# Editing a minibinder against a TerB family protein

Our target is a TerB family tellurite resistance protein from Zooshikella.

Target sequence: MNTTTHDYIKLATYAVNIFASDGKLNANEFDQLMTIALRDGVVDDDEKRVLTNILNKVRIEEISDELQAKIAQVRDKYSF

Starting binder: GPEEEERLRRVRVRVRVIAAGEVETLNMFLTPRQIRRLMERITFAVNRTQVTVEGMAWIFTPFGVTVVPESEAALQ

This is the structural model for those sequences.
């Protein structure tokens, strides 16, 4: 029985809520994405792919400079 | 007025996220504007995402989007 890494499908599922709302990523939503991704303590390759796709779909110009810096720091730390 | 009420009317939307033999299902009630925003941003990072609205299903894959009646989009 393979319980495929639930984290990446849960990430994609959580993103549906973001996209249905206003598509503008806020700090709480980003924190929740990372909480889901780090449930096992690591960010695996499937989660990196999903996170990258989510971040490519949000409007970068609609994200505060502070949140953009936090996102960049986290992406560097976990290599995605 | 009645026109404003119709624009704010929430429609039942079912979203199924399908990857690696797993299915996650969301049932949402969204306005027409929210549905458009969702459709514009749906990620293709998983094998398949299905969005069902009023009996029609939009099937999103890495290869594109197909629209079929919900009965033809049922998971096999």
């Amino acid at each position: 029985m393979n319980t495929t890494t639930h984290d990446y499908i849960k990430l994609a599922t959580y993103a549906v809520n973001i996209f249905a709302s206003d598509g503008k990523l806020n700090a709480n939503e980003f924190d929740q994405l990372m909480t889901i991704a780090l449930r096992d303590g690591v960010v695996d390759d499937d989660e990196k792919r999903v996170l990258t796709n989510i971040l490519n779909k949000v409007r970068i110009e609609e994200i505060s400079d502070e949140l953009q810096a936090k996102i960049a720091q986290v992406r560097d730390k976990y290599s995605f | 007025g009645p026109e404003e009420e119709e624009r704010l009317r929430r429609v039942r939307v079912r979203v199924r996220v399908i990857a690696a033999g797993e299915v996650e299902t969301l049932n949402m009630f969204l306005t027409p504007r929210q549905i458009r925003r969702l459709m514009e941003r749906i990620t293709f990072a998983v094998n398949r995402t299905q969005v069902t609205v009023e009996g029609m299903a939009w099937i999103f894959t890495p290869f594109g989007v197909t629209v079929v009646p919900e009965s033809e989009a049922a998971l096999q």

Every structure and outcome here is a computed prediction, plausible but never measured.

## Step 1: p.Val46Asn

The sequence containing p.Val46Asn is predicted to bind more loosely. In a binder loop, Val46 rests against target Tyr8; with asparagine, the binder cannot be placed reliably. Losing a nonpolar partner for that ring may be the cost. The starting design remains our template, the best design so far.

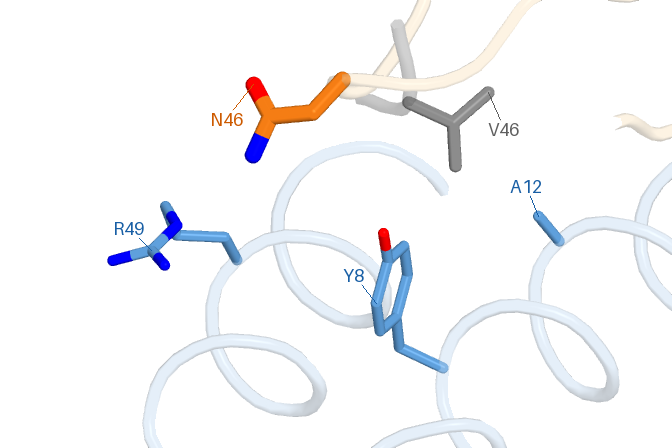
Here is p.Val46Asn, old side chain gray and new orange, with target Tyr8, Ala12 and Arg49 in blue. Here and below, any dashes link polar atoms that lie close in one sampled model; some don't hold up in repeat predictions, and the text doesn't count them.

## Step 2: p.Val17Ile + p.Met28Val + p.Arg41Asn

According to the prediction, p.Val17Ile + p.Met28Val + p.Arg41Asn makes the binder worse at holding the target. Ile17, on its first strand, adds target Ala12, and its loop residue Asn41 reaches target Lys57. But binder position 28 stops grazing target Val16 and Ala20, and binder Glu22 loses its hydrogen bond to target His6. We cannot single out a culprit.

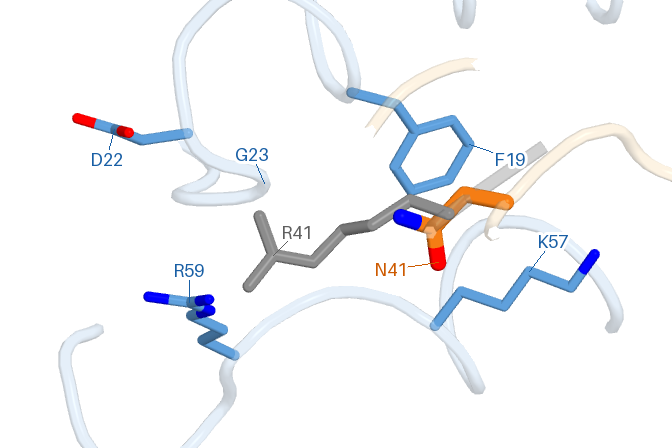
We see p.Arg41Asn near target Phe19, Lys57 and Arg59.

## Step 3: p.Glu24Tyr + p.Leu26Phe

Consider p.Glu24Tyr + p.Leu26Phe. Relative to the template, predicted affinity is sharply lowered. The original side chains, on the binder's second strand, cover target Ile9, Thr13 and Val16. The variant has no dependable docking, perhaps because the rings are too bulky to lie against that helix.

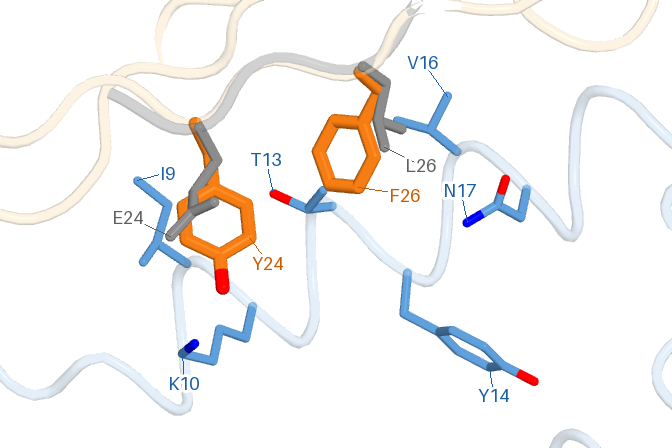
Overlaid on the template's pose, p.Glu24Tyr + p.Leu26Phe appears with target Ile9, Thr13 and Val16.

## Step 4: p.Asn47Ile

The predicted consequence of p.Asn47Ile is strengthened binding. The binder's loop asparagine has no lasting partner, whereas isoleucine meets target Tyr8 and Val50, plausibly burying nonpolar surface. Binder Val46 gives up that tyrosine, and the backbones of binder Arg41 and Thr43 gain hydrogen bonds to target Lys57. This becomes our template.

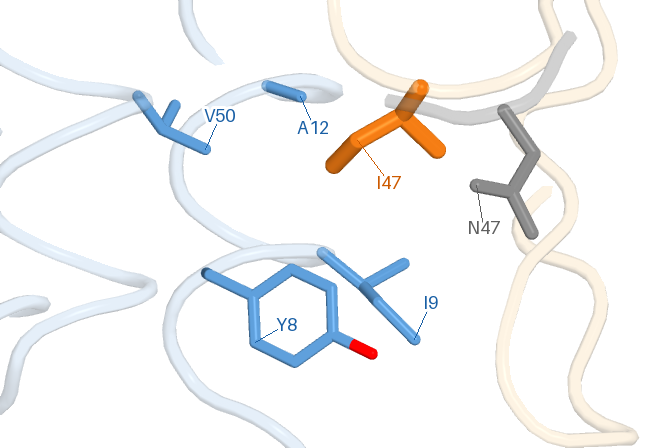
Here p.Asn47Ile appears with target Tyr8 and Val50.

## Step 5: p.Arg41Glu

The sequence containing p.Arg41Glu is expected to bind far more loosely. Binder Arg41 lies against target Phe19 and Gly23 and hydrogen-bonds to the backbone of target Lys57. Glutamate might seem a better neighbor for target Arg59, yet no convincing complex emerges. Arginine's reach and hydrogen-bond donation probably outweigh the charge repulsion.

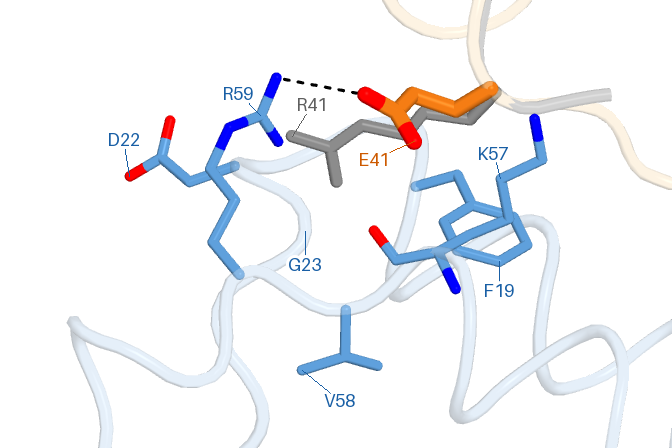
We see p.Arg41Glu beside target Phe19, Lys57 and Arg59.

## Step 6: p.Ala20Leu

In the model, p.Ala20Leu makes the binder worse at holding the target. Its loop alanine just brushes target His6 and Tyr8, and leucine finds no stable contact, although binder Glu22 picks up target Ile9. The added hydrophobic surface seems to go unused.

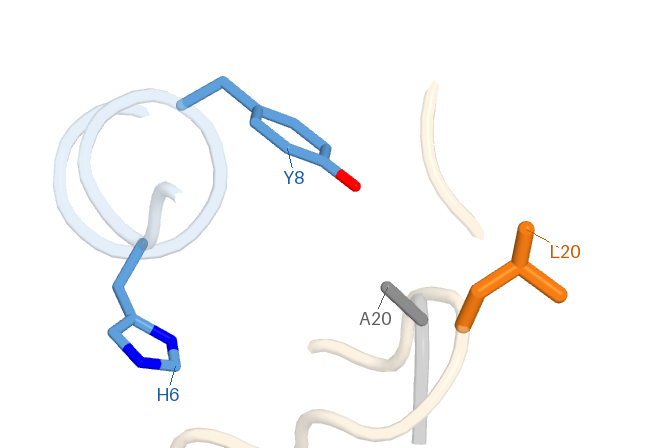
This is p.Ala20Leu with target His6 and Tyr8.

## Step 7: p.Arg37Met + p.Arg41Val + p.Ile42Tyr

Now take p.Arg37Met + p.Arg41Val + p.Ile42Tyr. Computed affinity falls far below the template's. Binder Arg37 and Arg41 hydrogen-bond to the target backbone at Asp22 and Lys57, respectively, while binder Ile42 touches target Phe19. The variant's placement is uncertain. Methionine and valine side chains cannot make those bonds, but the tyrosine could also contribute.

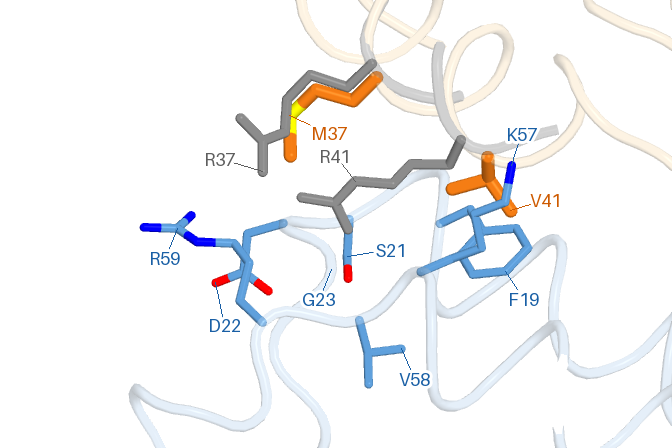
Laid onto the template's pose, p.Arg37Met + p.Arg41Val appears near target Phe19, Asp22 and Lys57.

## Step 8: p.Val15Lys + p.Arg37His

The modelled consequence of p.Val15Lys + p.Arg37His is greatly weakened binding. Val15, on the binder's first strand, sits against target Val16, an awkward place for a charge. On its second helix, histidine may fall short of target Asp22. With no trustworthy arrangement to inspect, both explanations remain guesses.

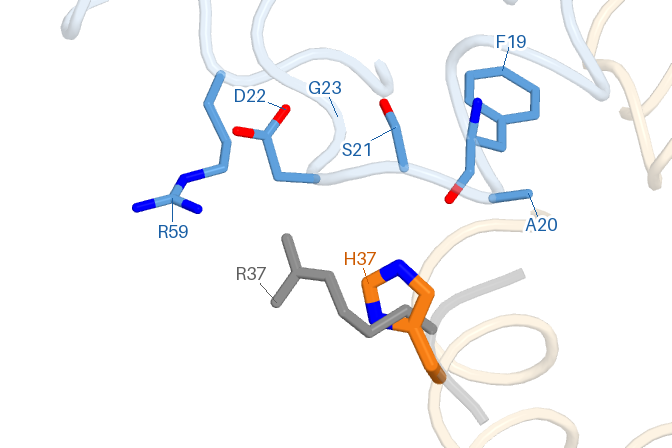
Superimposed on the template's pose, p.Arg37His appears with target Ser21, Asp22 and Arg59.

## Step 9: p.Ala19Ile + p.Arg41Phe

With p.Ala19Ile + p.Arg41Phe, the sequence is predicted to bind much more loosely. The binder's small strand residue Ala19 fits against target Tyr8 and Ile9, where isoleucine may crowd. Phenylalanine, meanwhile, cannot supply arginine's side-chain bond to target Lys57. The model settles on no clear binding mode, and either edit could be responsible.

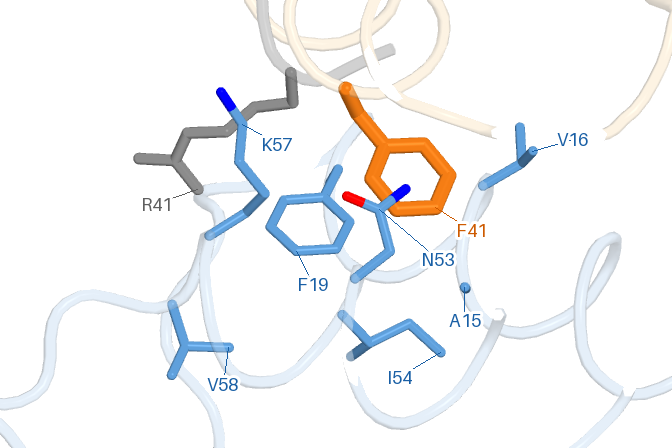
Here is p.Arg41Phe with target Phe19, Ile54 and Lys57.

## Step 10: p.Val17Ile + p.Ala45Pro + p.Val46Asn

According to the prediction, p.Val17Ile + p.Ala45Pro + p.Val46Asn makes the binder better at holding the target. In the binder's loop, Pro45 meets target Arg49, Val50 and Asn53, where alanine has no steady partner. Binder position 46 trades its packing against target Arg49 and Asn53 for glancing contacts, and binder position 17 goes from resting on target Thr13 to skimming the helix around it.

Proline may both fill space and stiffen the loop, but no variant isolates it. Notice that the other two edits appear earlier in weaker designs, so context seems to matter. We carry all three forward.

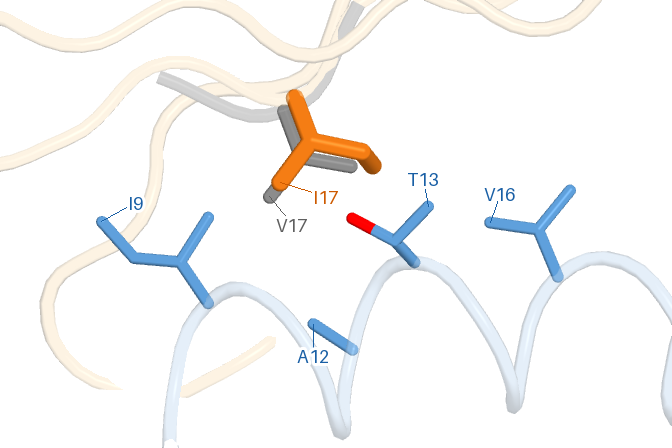
We see p.Val17Ile with target Ile9, Ala12, Thr13 and Val16.

## Step 11: p.Met28Phe

Consider p.Met28Phe. Predicted affinity is neither appreciably raised nor lowered. From the binder's second strand, both side chains cover target Val16, Asn17 and Ala20, suggesting that either large nonpolar group serves. Nearby packing shifts, and the template keeps methionine.

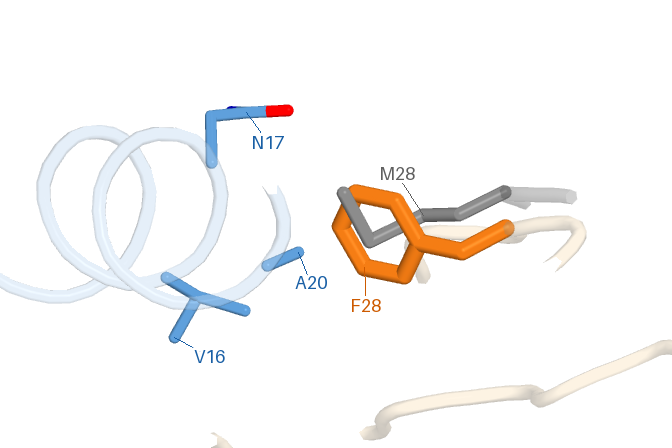
This is p.Met28Phe beside target Val16, Asn17 and Ala20.

## Step 12: p.Ile17His + p.Glu22Gln + p.Gln34Thr

The expected consequence of p.Ile17His + p.Glu22Gln + p.Gln34Thr is weakened binding. The binder's strand residue Glu22 hydrogen-bonds to target Thr4, Thr5 and His6, while glutamine holds only His6. Binder His17 and Thr34 settle against target Ala12 and Ala20, respectively, but binder Pro45 loses target Val50. The thinner polar network is one possible cause.

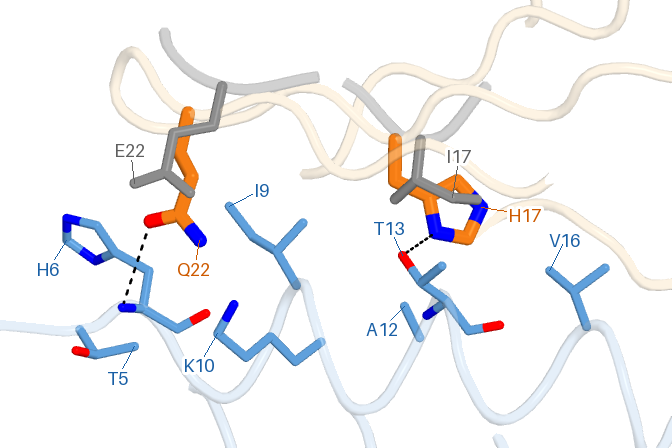
Here p.Ile17His + p.Glu22Gln appears with target Thr5, His6 and Ala12.

## Step 13: p.Glu40Pro + p.Ala57Thr

The sequence containing p.Glu40Pro + p.Ala57Thr is predicted to bind more tightly. Neither binder position, 40 in a loop or 57 on the fourth strand, keeps contact with the target before or after. Yet binder Leu38 gains target Phe19, and binder Phe44 gains target Val16. Proline might preorganize the loop, though the contacts do not establish a cause. Both edits join the template.

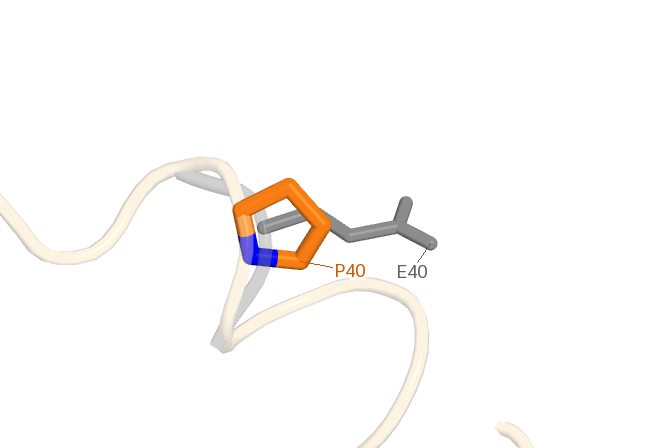
We see p.Glu40Pro, with no target residue near enough to draw.

## Step 14: p.Ile17Phe + p.Glu24Trp + p.Ile47Leu

As modelled, p.Ile17Phe + p.Glu24Trp + p.Ile47Leu leaves the binder worse at holding the target. All three new side chains press against target Ile9, which the old ones at most graze. Meanwhile, binder Ala19 loses target Tyr8 and Ile9, and binder Val15 loses target Val16. Perhaps the added bulk lifts the first strand away.

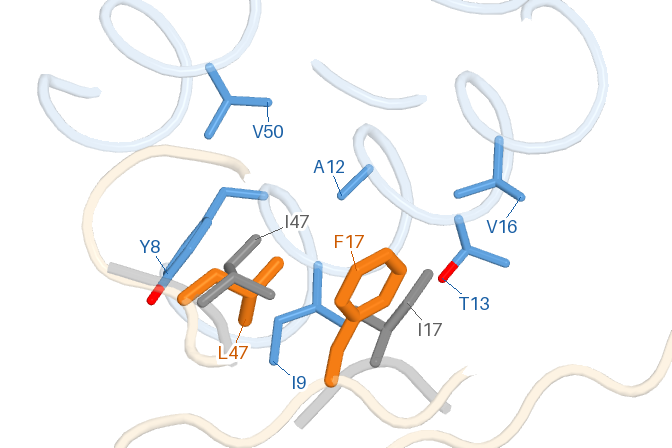
This is p.Ile17Phe + p.Ile47Leu with target Tyr8, Ile9, Ala12 and Val16.

## Step 15: p.Glu72Ala

Take p.Glu72Ala. Relative to the template, computed affinity is essentially level. This position on the binder's third helix engages the target with neither side chain, which probably explains the indifference. We keep glutamate.

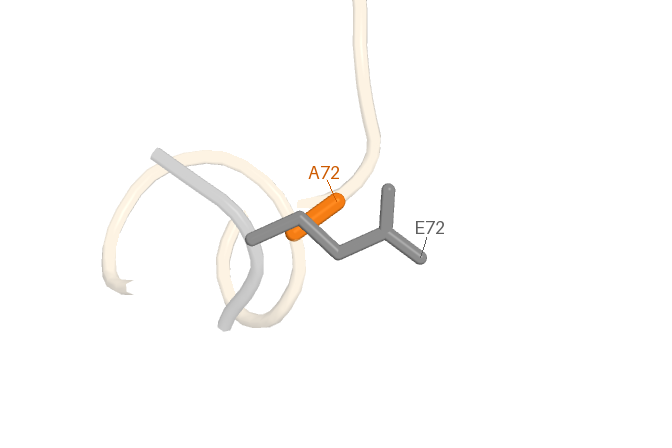
Here is p.Glu72Ala, with no target residue in drawing range.

## Step 16: p.Leu38Trp

For p.Leu38Trp, the predicted consequence is weakened binding. On the binder's second helix, leucine covers target Phe19 and Ala20. Tryptophan keeps both, touches target Val16 and hydrogen-bonds to its backbone. However, binder Leu30 loses target Ala20, and binder Arg41 stops packing against target Lys57. The large ring apparently displaces useful neighbors.

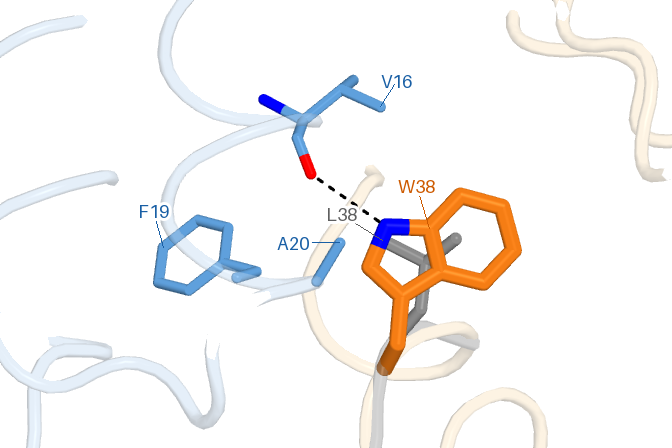
We see p.Leu38Trp with target Val16, Phe19 and Ala20.

## Step 17: p.Arg41His

The sequence containing p.Arg41His is computed to bind more loosely. Binder His41 still contacts target Phe19 and Lys57 and retains the hydrogen bond made by its own backbone. What disappears is the side-chain bond to the backbone of target Lys57, suggesting that arginine's long polar tip matters.

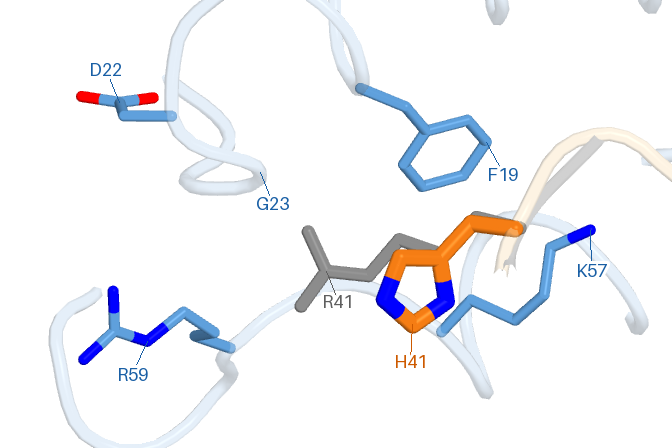
This is p.Arg41His near target Phe19, Lys57 and Arg59.

## What this target wants

Our best design comes from step 13 and carries p.Val17Ile + p.Glu40Pro + p.Ala45Pro + p.Val46Asn + p.Asn47Ile + p.Ala57Thr. It is predicted to bind far better than the start, with a confidently modelled interface.

Final binder: GPEEEERLRRVRVRVRIIAAGEVETLNMFLTPRQIRRLMPRITFPNIRTQVTVEGMTWIFTPFGVTVVPESEAALQ

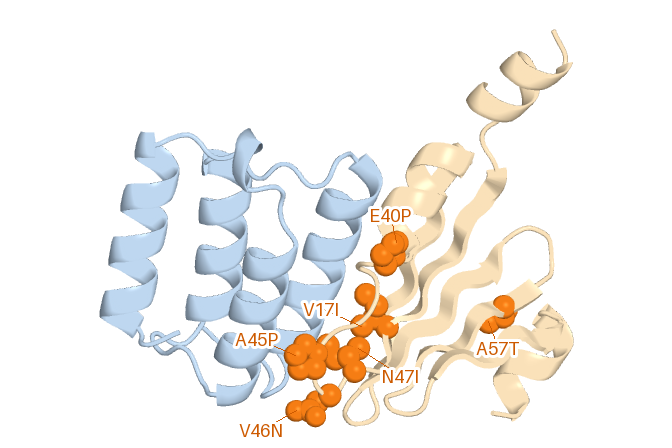
The whole complex shows the target in pale blue, the binder in pale orange and the changed side chains as orange spheres.

The predictions favor modest nonpolar side chains at binder positions 15, 17, 19 and 26, lying along the target helix from Tyr8 to Val16. Binder Leu30 and Leu38 extend that surface to target Ala20, while binder Phe44 nestles among target Ala12, Ala15, Val16, Phe19 and Ile54. Binder Ile47, against target Tyr8, is the one gain traced to a single edit; the prolines at 40 and 45 are supported only in combinations.

Among polar residues, the predictions favor binder Arg41, bonded to the backbone of target Lys57: every variant replacing it fares worse. Less directly, they support binder Arg37 near target Ser21 and Asp22, and binder Glu22 near target His6.

They tolerate phenylalanine at binder position 28, but disfavor leucine at 20, tryptophan at 38, and the tested combinations placing a charge at 15, more bulk at 19 or rings at 17, 24 and 26. On this target, a larger side chain seems worth avoiding whenever its new contacts come at its neighbors' expense.